# Fitting a minibinder to Faa4p

The starting design is a 64-residue minibinder that lays its first strand alongside a strand of its target, the long chain fatty acid-CoA synthetase Faa4p from Mycobacteriaceae. Nothing here has been measured: all structures and effects on binding are computed predictions.

Target sequence: MPMQPTLRRAQSLRSSRTHRKSFPTIGQSFDIEVTRETSGWLIRIPEIGGVTRARHRATVELAAREYIAERTGIPIGYIAIFVARETG

Starting design: GPDLSEEDLEELAELYRENGRRLFVRPEDGNEIIFVHPMEDGRTILVRVVYADGSTRDYIVPLQ

Here is the predicted structure of the unmutated complex.
Amino acid sequence: MPMQPTLRRAQSLRSSRTHRKSFPTIGQSFDIEVTRETSGWLIRIPEIGGVTRARHRATVELAAREYIAERTGIPIGYIAIFVARETG
Amino acid sequence: GPDLSEEDLEELAELYRENGRRLFVRPEDGNEIIFVHPMEDGRTILVRVVYADGSTRDYIVPLQ
């Protein structure tokens, strides 16, 4: 078809809208519970019955994502961490 | 602003209903992460936006 005016008009209207909340990445969220220990952080991951550790608080979420990816086979880019509880 | 519109919130609620599990999403143009989780009441969904500076904004959305 050489012409689709409705389609072109819809495309024009879409291009003129500022749609700042497109969500191209959708992944799985896991809760963790974190506890400060003498020399690091204990990370509990109830949904998979997992436990792991990180040396620094700044790396807790990465350590959890790595652990979950290994245990579940989910690619790490599709795993996010929700810290449901933090003590210490 | 960084606020989610009513249209955005309905899209996220529908995404939760379609998948039936705890989700996160990332917007195309931002650095924030958005969690989409069921509330304990079984009637609502928590939408939590976590910004790069660590601040958060919460919205409570009906599950229906």

Binder R22, F24, R26 and E28 form backbone hydrogen bonds with target S29, G27, T25 and S22, respectively. The binder's helix covers target K21, F23 and I26, while its second and third strands reach target F82. Each candidate is compared with the parent sequence, meaning the best design so far.

## Candidate 1

Problem: Binder E11, in the helix, touches target F23. Binder F24, in the first strand, lies against target G27, Q28, Y78, I79 and A80. Predict the consequence of E11D/F24K for target engagement.

Solution: Probably far weaker engagement, and no reliable bound structure emerges. Putting charged lysine on a largely nonpolar patch is a plausible cause, though the shorter acid at 11 may contribute.

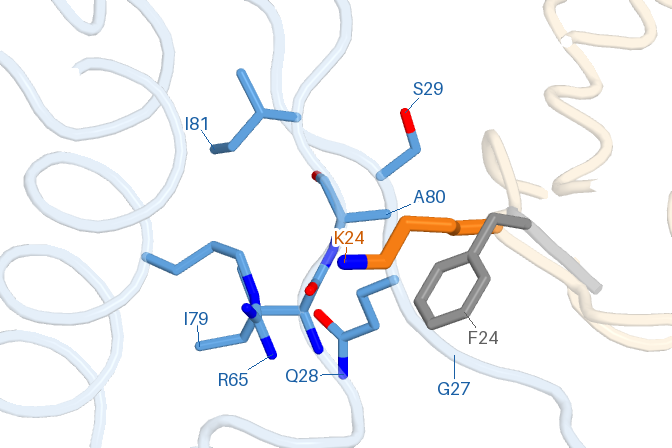
F24K overlaid on the parent's pose near target G27, Q28, I79 and A80, with the old side chain gray, the new one orange and target residues blue. Here and below, any dashes link polar atoms that lie close in one sampled model; some don't hold up in repeat predictions, and the text doesn't count them.

## Candidate 2

Problem: Binder L23, in the first strand, only grazes target I26, G27 and S29. On a budget limited to variants that improve binding, does L23N qualify?

Solution: It doesn't; predicted binding falls sharply, with no dependable placement. Such light contacts don't explain the loss. Leucine may support the binder's fold, and asparagine is generally less suited to strands.

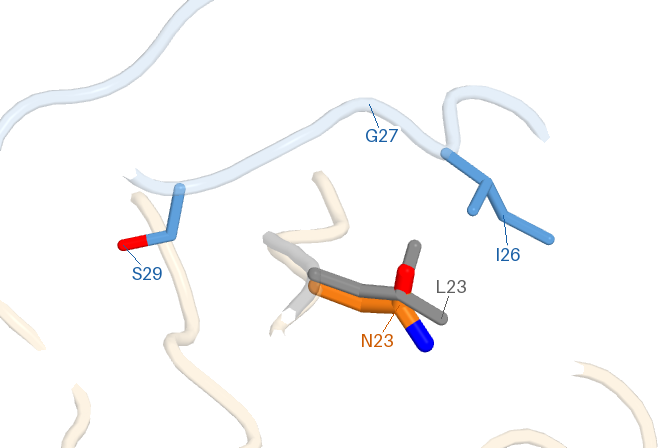
L23N beside target I26, G27 and S29.

## Candidate 3

Problem: Binder L12 rests on target F23 from the helix, and binder F24 covers the patch around target I79. Tell me if L12K/F24I compromises binding.

Solution: Yes, modelled binding is severely compromised, and the complex is uncertain. Lysine may be a poor partner for the target's ring, and branched isoleucine may not fill the space phenylalanine leaves.

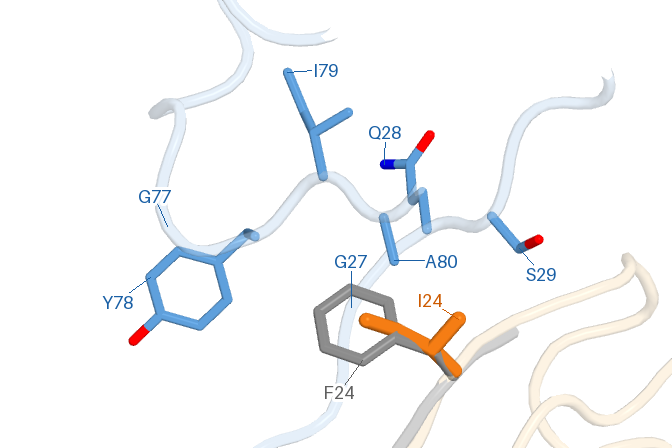
F24I overlaid on the parent's pose near target G27, Q28, Y78, I79 and A80.

## Candidate 4

Problem: Binder N19, in the helix, has no steady target contact. Binder R26, in the first strand, touches target T25 and bonds to its backbone. Does binding get worse or better with N19Y/R26I?

Solution: Better, most likely, and this becomes the parent sequence. Y19 reaches target I26, G27 and Q28, while binder I26 keeps both interactions with target T25. Binder R21 gains a hydrogen bond to the backbone of target S29. Added aromatic surface or isoleucine's preference for strands could explain the gain.

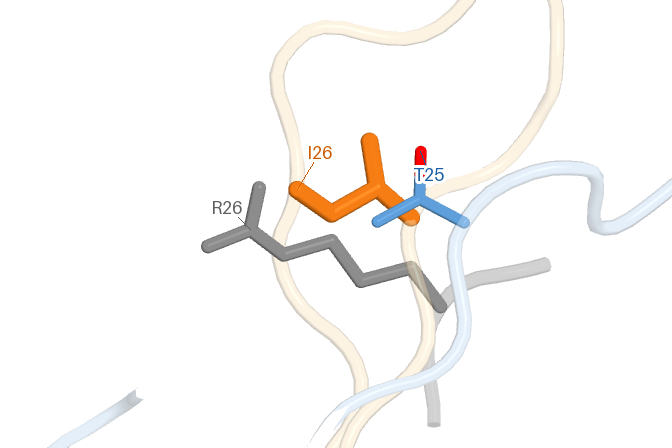
R26I beside target T25.

## Candidate 5

Problem: Binder helix residues E11 and L15 touch target F23 and I26, respectively, and binder L23 skims target G27 and S29. Does E11I/L15F/L23N cost us anything in binding?

Solution: Yes, much of the predicted binding is lost, leaving no trustworthy structure. L23N is already damaging alone in candidate 2, so this says little about the helix mutations.

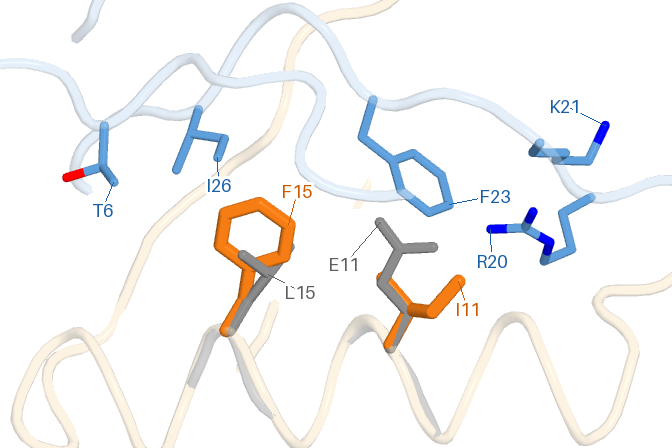
L15F and E11I overlaid on the parent's pose near target R20, K21, F23 and I26.

## Candidate 6

Problem: Binder loop residue R21 hydrogen-bonds to target Q28 and S29 and forms a salt bridge with target E47. Binder F24 sits against target Y78, I79 and A80. Does R21D/F24M sacrifice binding strength?

Solution: Yes, expected strength drops greatly, and the binder's position is unresolved. Aspartate could repel target E47, while flexible methionine lacks the flat face of a ring.

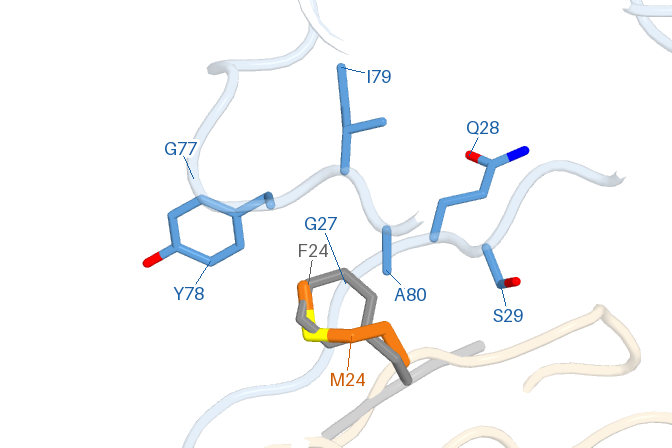
F24M among target G27, Q28, Y78, I79 and A80.

## Candidate 7

Problem: In the binder's loops, R21 pairs with target E47, and E28 contacts target S22 and P24. Binder R48, in the third strand, leans on target F82. What does R21H/E28D/R48L do to target engagement?

Solution: It probably weakens it greatly. H21 touches target Q28 and F30 but lacks the salt bridge. D28 keeps its backbone bond to target S22 but loses the other hydrogen bond, and L48 makes no steady contact. All three side chains are shorter, so lost reach may outweigh the salt bridges gained elsewhere.

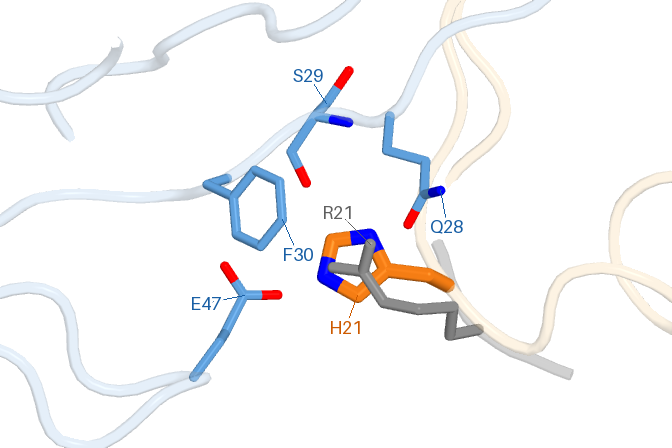
R21H with target Q28, S29, F30 and E47.

## Candidate 8

Problem: Binder D8, in the helix, hydrogen-bonds to the backbone of target K21. In the binder's first strand, L23 brushes target G27 and S29, and V25 meets target F23 and I26. If only improved binders earn a place, does D8Q/L23Y/V25Y qualify?

Solution: It doesn't; computed binding goes down. Q8 lets go of the target, Y23 remains peripheral, and Y25 meets target P24 and I26. The binder shifts, taking its E11 and L12 off target F23, perhaps because tyrosine is too bulky in this strand.

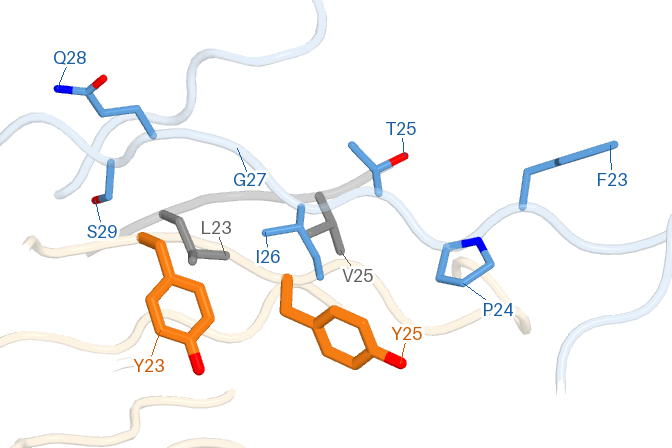
V25Y and L23Y along target residues F23 through S29.

## Candidate 9

Problem: Binder L12 presses on target F23, which binder I34, in the second strand, touches only lightly. Tell me whether L12F/I34L compromises binding.

Solution: Yes, predicted binding suffers heavily, with no credible docked arrangement. Both mutations stay hydrophobic, suggesting that shape matters around target F23 or within the binder's core.

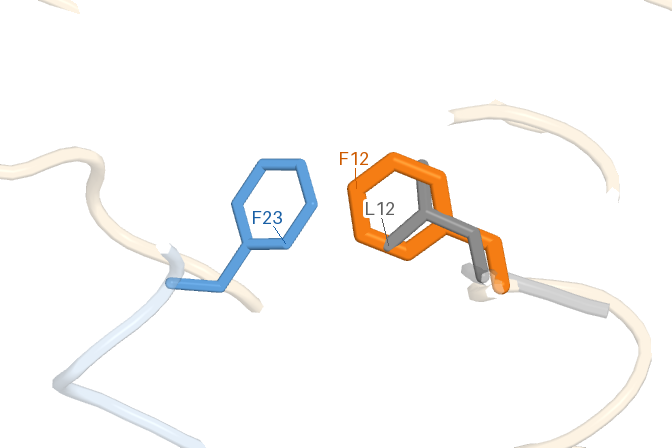
L12F overlaid on the parent's pose beside target F23.

## Candidate 10

Problem: Binder H37, in the second strand, hydrogen-bonds to target S29 and touches target F82. Is binding worse or better with H37R?

Solution: Better, most likely, so H37R joins the parent sequence. R37 gives up target S29 for a salt bridge with target D31 while staying on target F82. Arginine seems to suit both neighbors, offering charge to the acid and a long stem to the ring. Binder R22 also gains a salt bridge with target E47.

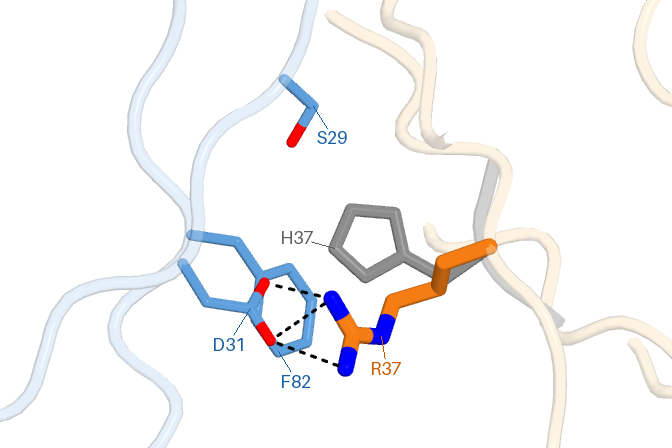
H37R with target S29, D31 and F82.

## Candidate 11

Problem: Binder loop residue R22 bonds to the backbone of target S29 and forms salt bridges with target D31 and E47. Binder I33, in the second strand, has no lasting contact. Is there a binding cost to R22Y/I33L?

Solution: Yes, a large predicted one. Y22 keeps the backbone bond without the salt bridges, and L33 reaches target A80. Binder R21 loses its hydrogen bond to target Q28. Lost charge need not be the cause: tyrosine could disturb the loop, or leucine the binder's packing.

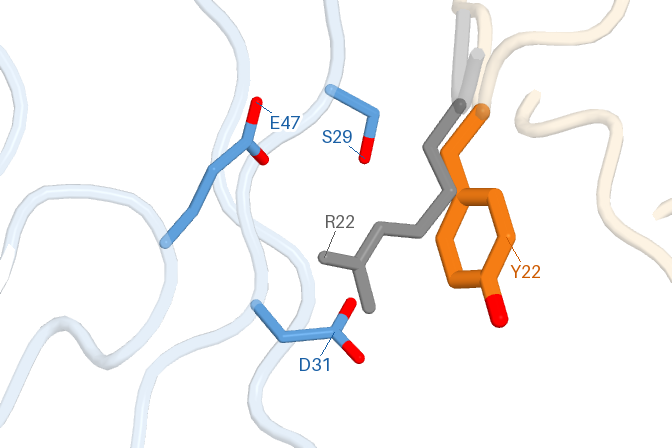
R22Y with target S29, D31 and E47.

## Candidate 12

Problem: Binder P2, in the opening loop, grazes target K21. Binder I33 has no steady partner, and binder R37 engages target D31 and F82. Does P2E/I33V/R37A give up binding strength?

Solution: Yes, modelled strength falls steeply, and no reliable complex forms. Alanine is presumably too short for either of arginine's partners, although the other mutations may share the blame.

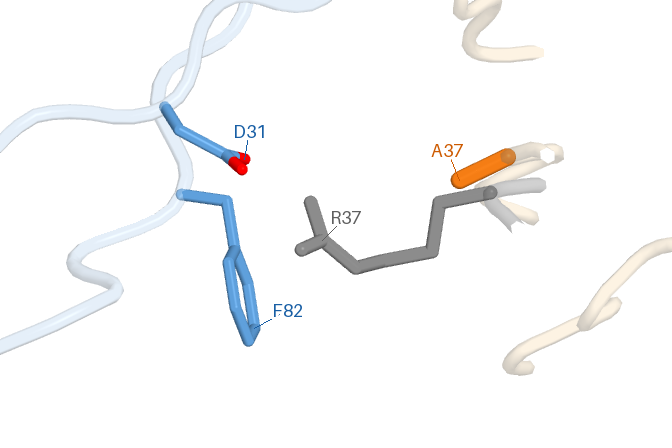
R37A with target D31 and F82.

## Candidate 13

Problem: Binder L12 touches target F23, binder loop residue E32 skims target K21, and binder R37 spans target D31 and F82. Predict how L12F/E32I/R37S affects engagement.

Solution: Probably much weaker engagement. The binder shifts, none of the new side chains holds a steady contact, and binder R21 loses contacts with target Q28 and S29. Crowding at 12 and lost reach at 37 are both plausible.

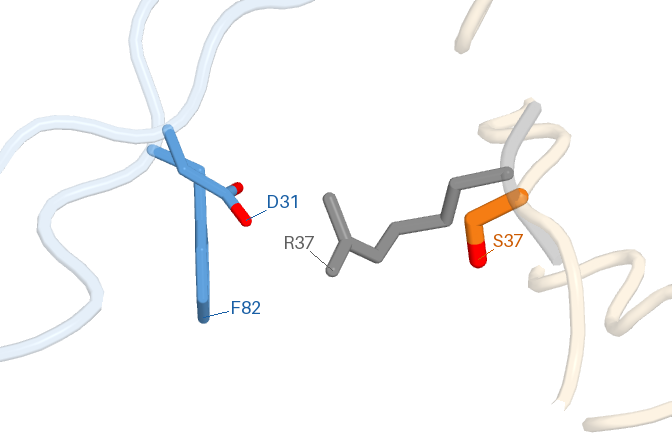
R37S with target D31 and F82.

## Candidate 14

Problem: In the binder's helix, E7 forms a salt bridge with target R20, and Y19 now touches target L7. We can afford only variants that improve binding. Does E7K/Y19R qualify?

Solution: It doesn't; predicted binding is about flat, and the parent sequence stays. K7 loses target R20, and R19 merely brushes target I26. The original contacts seem dispensable.

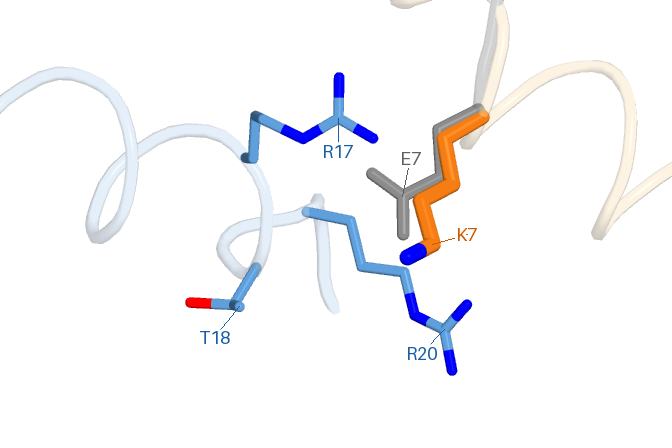
E7K near target R17, T18 and R20.

## Candidate 15

Problem: Binder D3, in the opening loop, has no steady contact. Binder D8 hydrogen-bonds to target K21, and binder R22 engages target S29, D31 and E47. Tell me if D3P/D8E/R22P compromises binding.

Solution: It doesn't; predicted binding strengthens, and all three mutations enter the parent sequence. P3 stays free, E8 touches target K21 without the hydrogen bond, and P22 keeps the backbone bond to target S29 while losing both salt bridges. Binder Y19 returns to target I26 and Q28. Proline can still accept a hydrogen bond through its carbonyl and may hold the loop in a useful shape, but no mutation is isolated here.

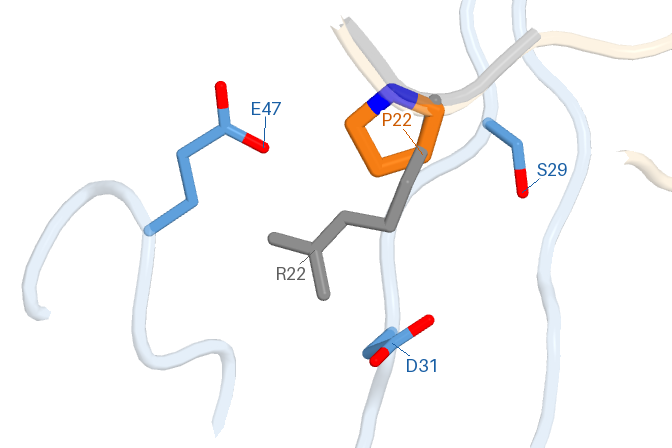
R22P with target S29, D31 and E47.

## Candidate 16

Problem: Binder Y19 lies on target I26 and Q28. Does binding get worse or better with the reversion Y19N?

Solution: Most likely neither, so the parent sequence keeps Y19. The binder shifts, and N19 hydrogen-bonds to target Q28, perhaps offsetting the lost packing. This hints that R26I matters in candidate 4, although the background has since changed.

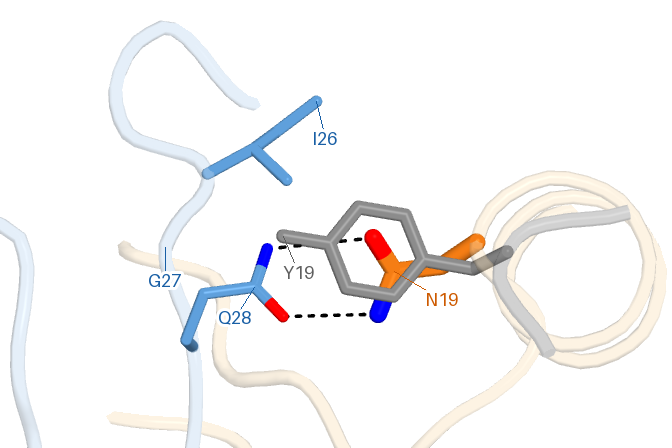
Y19N beside target I26, G27 and Q28.

## Candidate 17

Problem: Binder I26 pairs with target T25. Binder F35, in the second strand, covers target S29, A80, I81 and F82. Does I26T/F35T cost any binding?

Solution: Yes, the computed loss is large. T26 preserves the interactions with target T25, but T35 scarcely reaches target S29 and F82. The missing ring is the likelier cause, though neither mutation is tested alone.

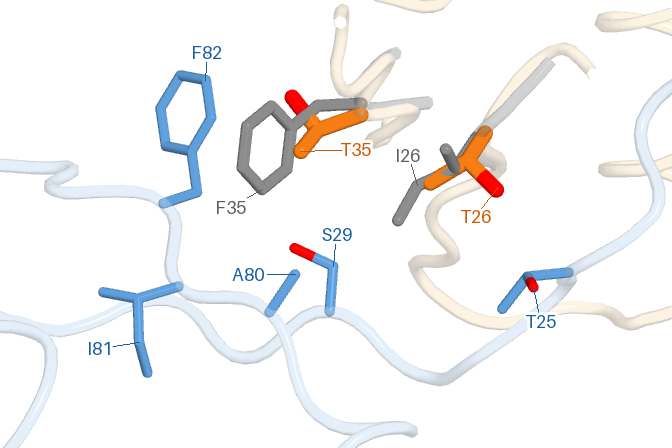
I26T and F35T with target T25, S29, A80, I81 and F82.

## Candidate 18

Problem: Binder E11, R21 and R37 form salt bridges with target R20, E47 and D31, respectively. Does E11Y/R21H/R37F sacrifice binding strength?

Solution: Yes, much of the expected strength goes, and the binder has no settled placement. Replacing these charges with largely neutral rings probably removes their attraction to the target, but the separate effects are unknown.

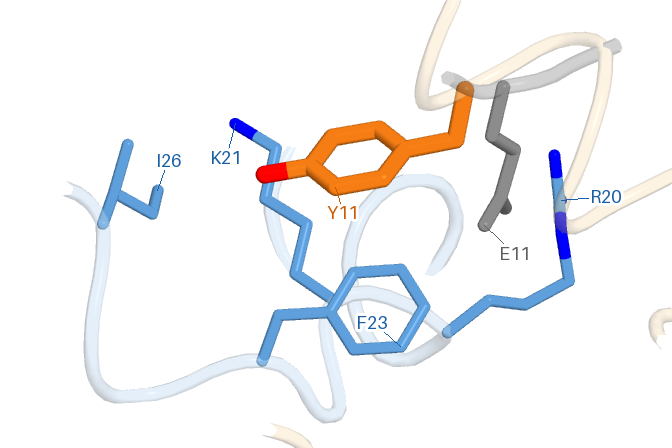
E11Y near target R20, K21, F23 and I26.

## The resulting design

The best design is candidate 15, which carries D3P/D8E/N19Y/R22P/R26I/H37R and is predicted to bind far better than the start.

Final sequence: GPPLSEEELEELAELYREYGRPLFVIPEDGNEIIFVRPMEDGRTILVRVVYADGSTRDYIVPLQ

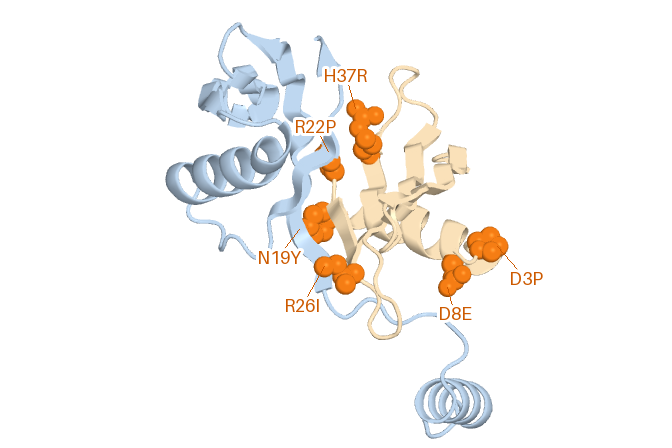
The final complex, with the target pale blue, the binder pale orange and side chains that differ from the start as orange spheres.

## What this target wants

The predictions favor a binder whose backbone at positions 22, 24, 26 and 28 pairs with target S29, G27, T25 and S22. Around that pairing, they favor phenylalanine at binder 24 and 35 against target Y78 through F82, and aliphatic side chains at binder 12, 15 and 25 around target F23 and I26. Arginines at binder 21 and 37 complement target E47 and D31. Binder 22 can be proline, 26 suits isoleucine, and 19 tolerates several side chains.

The predictions disfavor asparagine in place of binder L23, despite its slight contact with the target. They also argue against removing the rings at binder 24 and 35, adding aromatic bulk at 12, 22 or 25, and replacing the arginines at 21 and 37, though these warnings rest on candidates with several mutations.